# Nanobody edits against a Tardiphaga cold shock protein

Target, a CspA-family cold shock protein from Tardiphaga (possibly a single domain of it): MSDNLTNDGTVFIDGIQAGPVFYWLTLVEETGSVIAEGCISASEELMLRIAASEQVKLQLDEGPTFSLEIEGGASGTRWIRLSKL

Starting nanobody (VHH): QVQLQESGGGLVQAGGSLRLSCAASGRTFLILAIGWFRQAPGKEREFVATVLTDSGEIVYADFVKGRFTLSRDNAKNMVYLQMNSLKPEDTAVYYCGALARLSSSSLSPPYVYWGQGTQVTVSS

This is the structural model for those sequences.
């Protein structure tokens, strides 16, 4: 059952591959560009780089790429939203 | 590594209230996020509410609109979901879910743990 979109993915910062993250996502109702929300977790260094950047994208495991926006949390685990590019 | 047990589901009329409980056991100090999700027949599982343990921040899905309140008792490793003003569309199996590390090391990816779920049925 992959209905929560749970897997490893790849983060890109300013178009450059920045490293792996683990994501735990759920789909949201389609109202505009936001398609999912949930948690990401990665190394402390990568999480700091993600939090400091405005051009962050997440490629789901063997799947599409979305724009990533941090909504909350702290360095170890962040709540995020994914939007269509 | 982490076990989750839900309780408190049942049948209630529209406008009513229920309180769900999730008891966490095992290596609960490794939990990064814990909260509630629901799945209605023929629908995908959707997020309801969670707490991020390192910040203490509580996040709610937009559809909650203040009707549900998540709370926790860290001493007892309990998380609660108070559901008020229930509507028939809230009918679903409600799952406690947790994101947790396997160990204190940050090198391993975390894992997601689920309870078995508790049925909530709201009649009109």
């Amino acid at each position: 059952m992959s209905d929560n979109l749970t897997n490893d993915g790849t983060v890109f910062i300013d178009g450059i591959q920045a490293g792996p993250v683990f994501y735990w996502l759920t789909l949201v109702e389609e109202t505009g560009s936001v398609i999912a929300e949930g948690c990401i977790s990665a190394s402390e260094e990568l999480m700091l780089r993600i939090a400091a950047s405005e051009q962050v994208k997440l490629q789901l495991d063997e799947g599409p790429t979305f724009s990533l926006e941090i909504e909350g949390g702290a360095s170890g685990t962040r709540w995020i939203r994914l939007s269509k590019l | 590594q982490v076990q989750l047990q839900e309780s408190g589901g049942g049948l209630v009329q529209a406008g009513g209230s229920l309180r769900l409980s999730c008891a966490a056991s095992g290596r609960t100090f490794l939990i990064l996020a814990i909260g509630w999700f629901r799945q209605a027949p023929g629908k995908e599982r959707e997020f309801v509410a969670t707490v991020l343990t390192d910040s203490g921040e509580i996040v709610y899905a937009d559809f909650v609109k203040g009707r549900f309140t998540l709370s926790r008792d860290n001493a007892k490793n309990m998380v609660y979901l108070q559901m008020n003003s229930l509507k028939p569309e809230d009918t679903a199996v409600y799952y406690c879910g947790a994101l947790a590390r396997l160990s204190s090391s940050s090198l391993s990816p975390p894992y997601v743990y689920w309870g078995q779920g508790t049925q909530v049925t709201v009649s009109s």

The site spanned strands bearing target Phe22, Trp24 and Trp79, flanked by Asp8 and the Gly73–Ser75 loop. Numbering is sequential along each chain, not by an antibody scheme. All structures and binding effects came from computation, with none measured in a laboratory.

Each candidate was made from and compared with the reference, the best design up to that point. Edited residues always belong to the binder.

## The aromatic face and its edges

The first candidate was p.Ser55Gly/p.Leu99Asn. Ser55 in CDR2 lay against target Gly73, and Leu99 in CDR3 against target Phe22 and Trp24. The predicted binding verdict was unfavorable. No reliable placement emerged, possibly because a polar amide covers aromatic rings less well than leucine, although the edits were not separated.

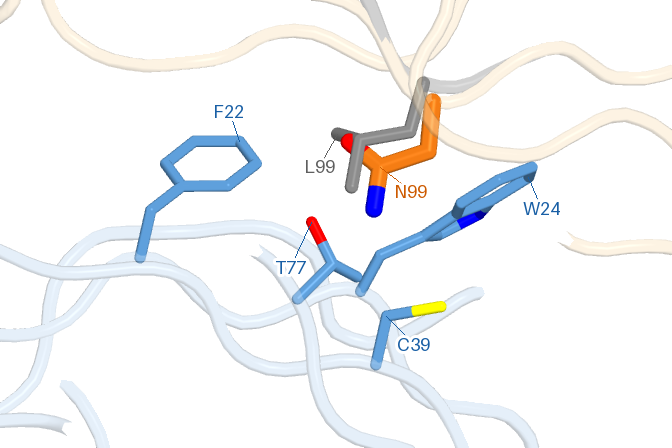
p.Leu99Asn laid onto the earlier pose, with the old side chain gray, the new one orange, and target Phe22, Trp24, Cys39 and Thr77 blue. The close-ups each come from a single predicted structure, whose polar contacts are dashed; the text counts only contacts that most of the models share.

Next, p.Ser55Gly/p.Gly97Ile/p.Pro110Leu paired the same CDR2 edit with changes to CDR3, where Gly97 grazed target Trp24 and Pro110 rested on target Phe22. The modelled association seemed to deteriorate. The binding mode became uncertain; added bulk or the loss of proline's rigidity may have disturbed CDR3.

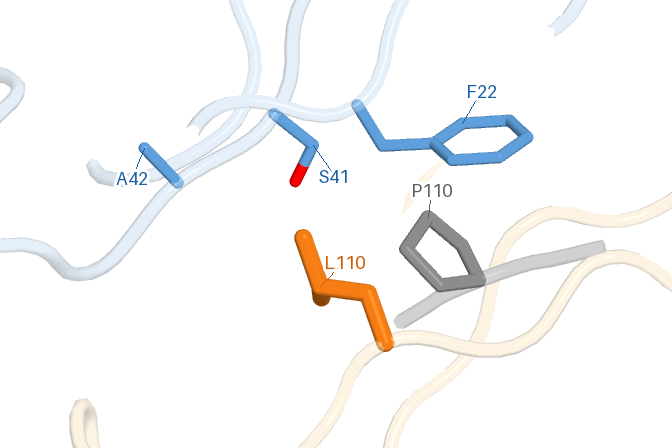
p.Pro110Leu with target Phe22, Ser41 and Ala42.

In p.Leu32Asp/p.Val59Ala, CDR1 Leu32 had skimmed target Ser41 and Thr77, while CDR2 Val59 had touched target Trp79. The candidate was classed as reducing predicted affinity and could not be placed reliably. Both edits removed nonpolar surface, which plausibly mattered beside the tryptophan.

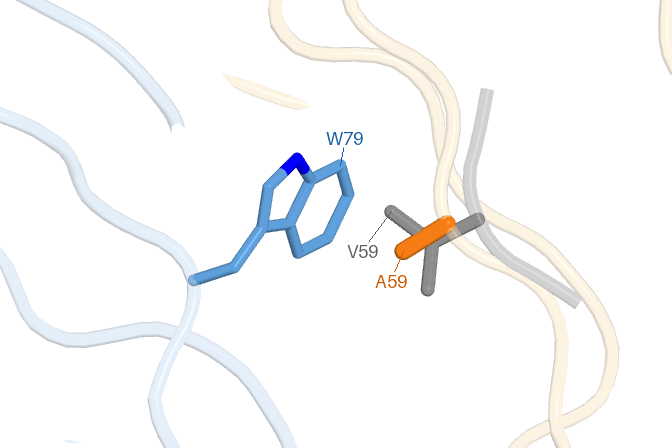
p.Val59Ala with target Trp79.

The candidate p.Ser55Phe/p.Val59Trp/p.Pro109Lys altered the residues facing target Gly73 and Trp79, along with CDR3 Pro109, which only brushed target Asp8 and Phe22. It performed better than the reference in prediction and replaced it. Phe55 met target Ala74, Trp59 covered target Glu71, Gly72 and Trp79, and Lys109 lay along target Phe22 while forming a salt bridge with Asp8. Broader packing and charge pairing probably outweighed the loss of binder Arg45's backbone hydrogen bond to target Thr26 and binder Asp62's salt bridge to target Arg81. No single edit could be credited.

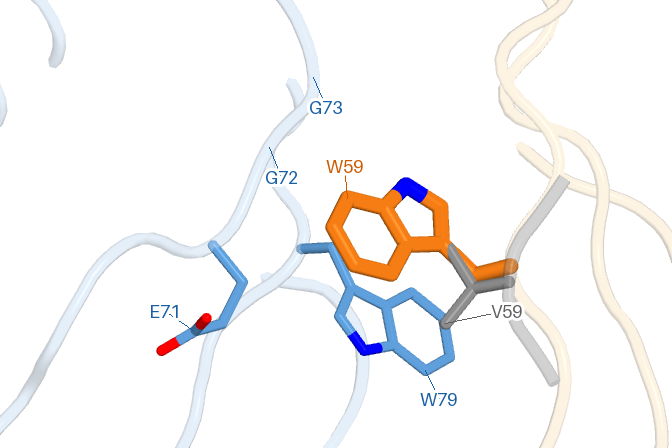
p.Val59Trp with target Glu71, Gly72, Gly73 and Trp79.

## CDR1 and the surroundings of target Trp24 and Trp79

The single edit p.Ala33Asn changed a CDR1 residue in marginal contact with target Trp24 and Cys39. It was predicted to leave the binder less able to bind. Asn33 pressed against Trp24, and binder Arg101 gained a hydrogen bond to target Ser41, but binder Val112 lost target Thr6. Burying an amide among nonpolar side chains may have cost more than the added contact returned.

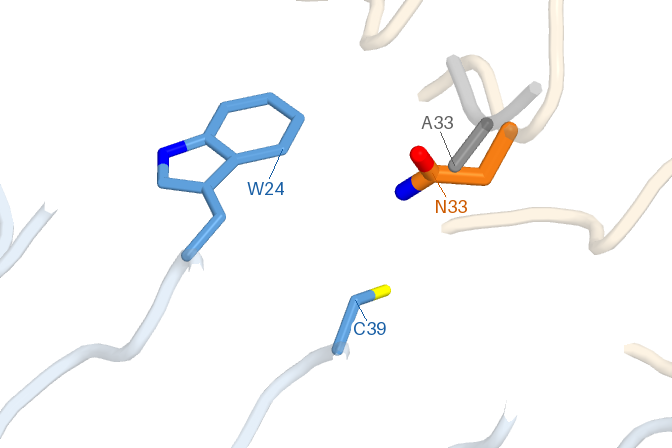
p.Ala33Asn with target Trp24 and Cys39.

In p.Thr50Tyr/p.Trp59Ser, both original CDR2 residues lay on target Trp79, with Trp59 also reaching Glu71 and Gly72. The computed verdict was strongly unfavorable, and no dependable complex formed. Serine probably left this surface uncovered, while tyrosine may have been too large for position 50.

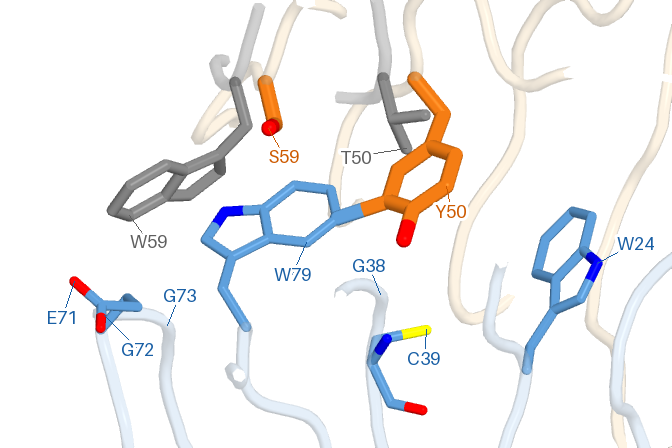
p.Thr50Tyr/p.Trp59Ser with target residues including Trp24, Cys39, Glu71, Gly72 and Trp79.

The candidate p.Leu32Asn/p.Ala33Gln/p.Glu57Asp changed the lightly engaged CDR1 pair and CDR2 Glu57, which hydrogen-bonded to the backbone of target Gly73. The predicted association deteriorated sharply, leaving the pose unresolved. The shorter aspartate may not have reached that backbone, and position 33 again presented an amide toward target Trp24.

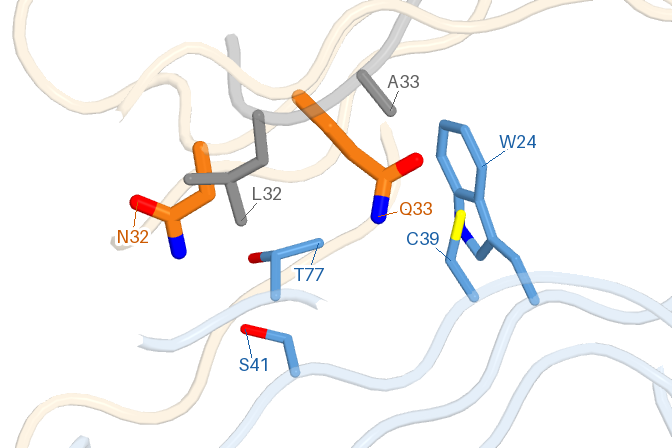
p.Ala33Gln/p.Leu32Asn with target Trp24, Cys39, Ser41 and Thr77.

For p.Leu32Glu/p.Thr50Ser/p.Gly97Glu, the original residues grazed target Ser41 and Thr77, rested on Trp79, and brushed Trp24, respectively. The modelled effect was a large reduction in affinity, with no trustworthy placement. Added carboxylates near a nonpolar surface on an acidic target were a plausible cause, as was the loss of threonine's methyl group.

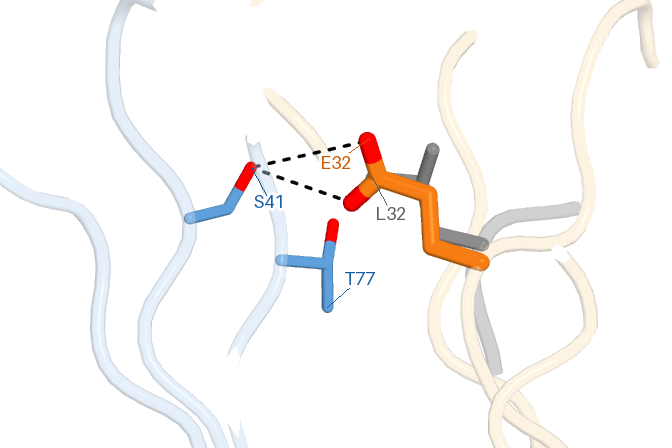
p.Leu32Glu with target Ser41 and Thr77.

The edit p.Leu99Ser alone replaced the leucine lying across target Phe22 and Trp24. The variant was predicted to perform far worse than the reference. No convincing pose remained. This isolated result suggested that position 99 was a hydrophobic anchor, consistent with the earlier candidate carrying asparagine there.

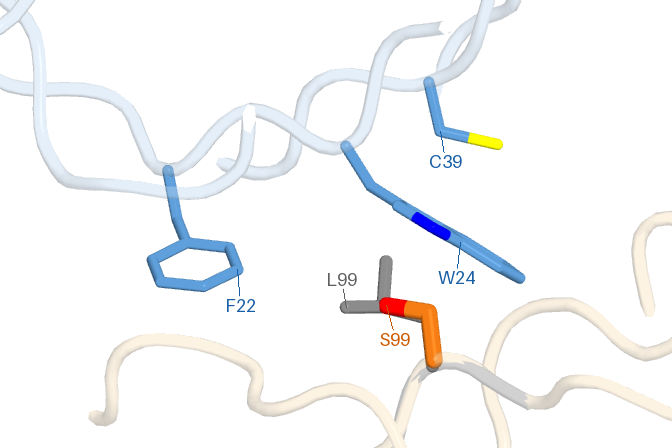
p.Leu99Ser laid onto the earlier pose, with target Phe22, Trp24 and Cys39.

## CDR2 and the target Gly73–Ser75 loop

In p.Leu52Arg/p.Asp54Tyr/p.Pro110Gly, Leu52 had contacted target Trp79, Asp54 had skirted target Ala74 through Thr77, and Pro110 had rested on target Phe22. The binder was expected to be much less able to bind, and its position became indeterminate. Crowding in CDR2, a new positive charge near target Arg78, or a looser CDR3 could each have contributed.

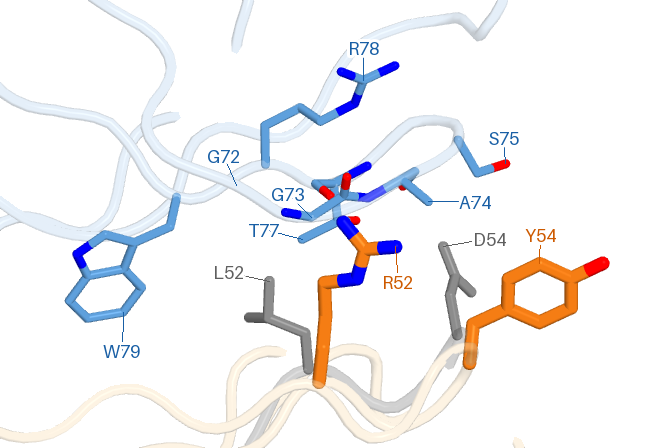
p.Leu52Arg/p.Asp54Tyr laid onto the earlier pose, with target Gly72–Ser75 and Thr77–Trp79.

The edit p.Phe55Tyr added a hydroxyl to the ring that lay against target Ala74. The predicted verdict was favorable, and this became the reference. Tyr55 kept the same contact without a new hydrogen bond, so the contacts did not explain the gain. A hydroxyl may simply have suited a partly exposed position.

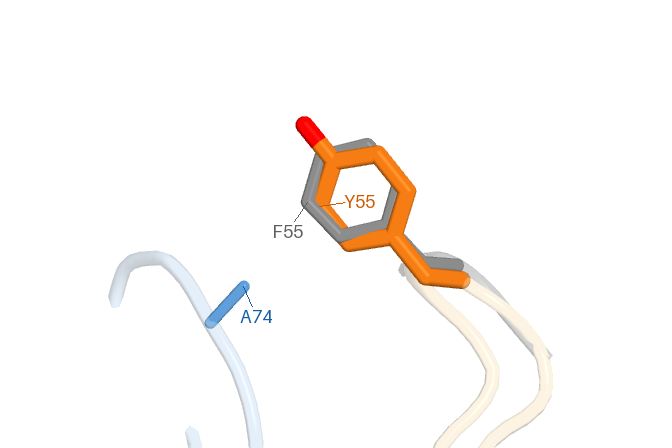
p.Phe55Tyr with target Ala74.

Next, p.Asp54Ser shortened and neutralized a residue loosely touching target Ala74, Ser75 and Gly76. The modelled association seemed to deteriorate greatly. Ser54 still brushed Ala74 and Ser75, a change too small to explain so large an effect. The carboxylate may have held the CDR2 turn in shape or made a polar contact with the target loop.

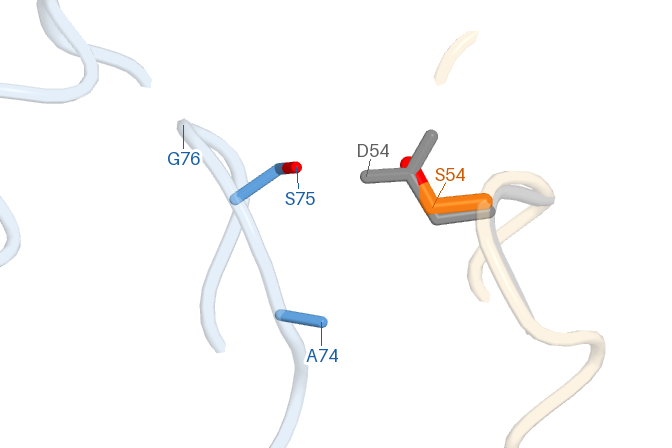
p.Asp54Ser with target Ala74, Ser75 and Gly76.

The candidate p.Tyr55Asp/p.Trp59Val/p.Pro110Ala replaced rings that met target Ala74, the Glu71/Gly72/Trp79 patch, and Phe22, respectively. It was classed as strongly reducing computed affinity. Asp55 and Ala110 retained their partners, but Val59 reached only Trp79. Binder Leu52 also lost contact with target Arg78, and binder Lys109 with target Phe22. The smaller side chains probably thinned the interface at both ends.

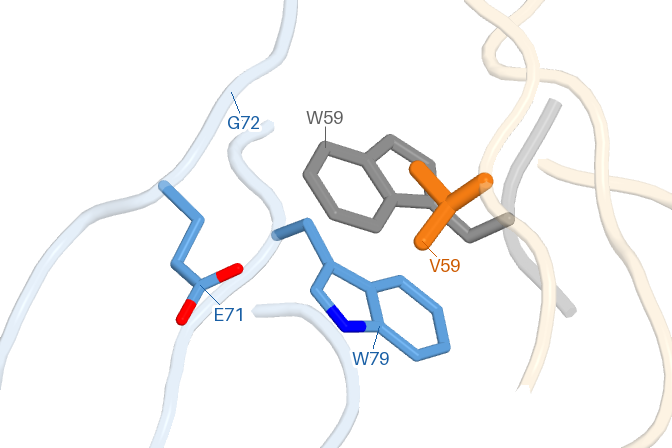
p.Trp59Val with target Glu71, Gly72 and Trp79.

## Across the CDRs

In p.Ala33Val/p.Trp59Phe, Ala33 had scarcely reached target Trp24 and Cys39, whereas Trp59 had covered target Glu71, Gly72 and Trp79. The variant outperformed the reference in prediction and was carried forward. Val33 fitted against both Trp24 and Cys39, and Phe59 preserved the tryptophan's contacts. Binder Phe47 gained a backbone hydrogen bond to target Thr26, while binder Leu52 lost contact with Trp79. Valine plausibly filled the space without asparagine's polar penalty, although its contribution was not isolated.

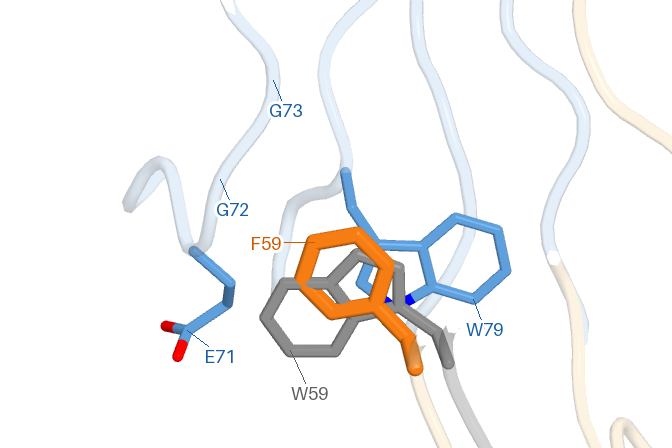
p.Trp59Phe with target Glu71, Gly72, Gly73 and Trp79.

The candidate p.Gly97Ser/p.Lys109Arg changed the glycine grazing target Trp24 and the lysine engaging target Asp8 and Phe22. It was predicted to leave the binder less able to bind. Arg109 retained both interactions and Ser97 settled against Trp24, but binder Phe47 lost its backbone hydrogen bond to target Thr26. A side chain at position 97 may have nudged the surfaces apart, though arginine could not be excluded as the cause.

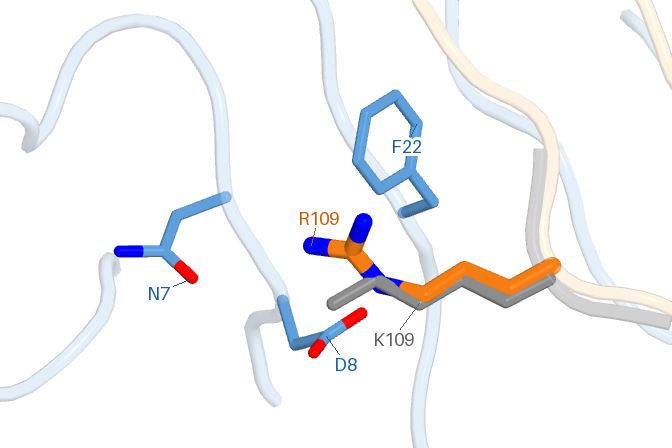
p.Lys109Arg with target Asn7, Asp8 and Phe22.

The candidate p.Phe29Asp/p.Tyr111Ser replaced aromatic residues in CDR1 and CDR3 that had no persistent target contact. The predicted verdict was neutral, and the reference was retained. Neither new residue engaged the target, which probably explained the tolerance. Binder Glu46 came near the like-charged target Glu29 without an evident net cost.

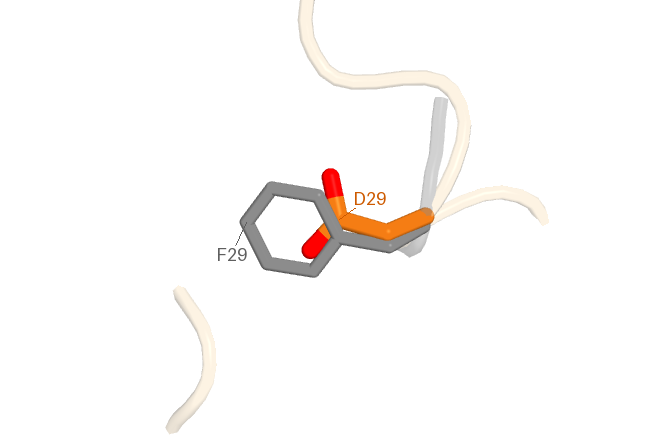
p.Phe29Asp, with no target residue close enough to be drawn.

## The whole interface

The best design carried p.Ala33Val/p.Ser55Tyr/p.Val59Phe/p.Pro109Lys relative to the start. It was predicted to bind far better, with a confidently modelled interface.

Final sequence: QVQLQESGGGLVQAGGSLRLSCAASGRTFLILVIGWFRQAPGKEREFVATVLTDYGEIFYADFVKGRFTLSRDNAKNMVYLQMNSLKPEDTAVYYCGALARLSSSSLSKPYVYWGQGTQVTVSS

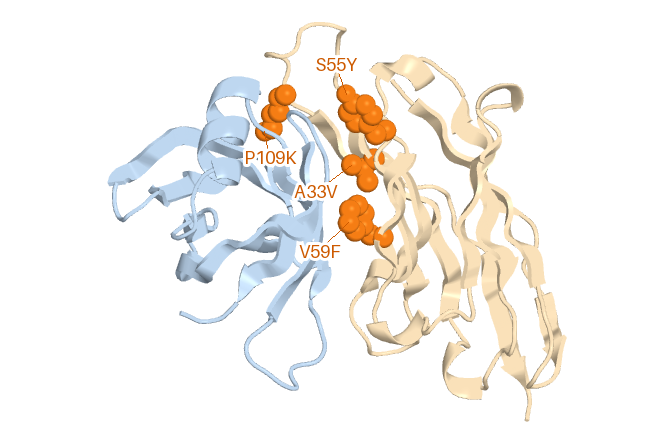
The final complex, with the target pale blue, the binder pale orange, and side chains differing from the start as orange spheres.

The predictions favored nonpolar cover for target Phe22 and Trp24, supplied by binder Leu99, Val33, Pro110 and Val112, with framework Phe37 and Trp114. Around target Trp79, they favored an aromatic residue at binder position 59, alongside Phe47 and Thr50. At the target loop, they favored binder Tyr55 against Ala74, Asp54 hydrogen-bonded to Ser75, and Glu57 bonded to the Gly73 backbone. Complementary charges lined the rim, pairing binder Lys109, Lys43 and Asp62 with target Asp8, Glu29 and Arg81, respectively.

Single edits argued most directly against a small polar residue at binder position 99, an amide at 33, and serine in place of Asp54. Combined edits suggested, less firmly, avoiding small side chains at 59, polar ones at 32, and any replacement of Gly97 or Pro110. Positions 29 and 111, outside the modelled interface, appeared open to change.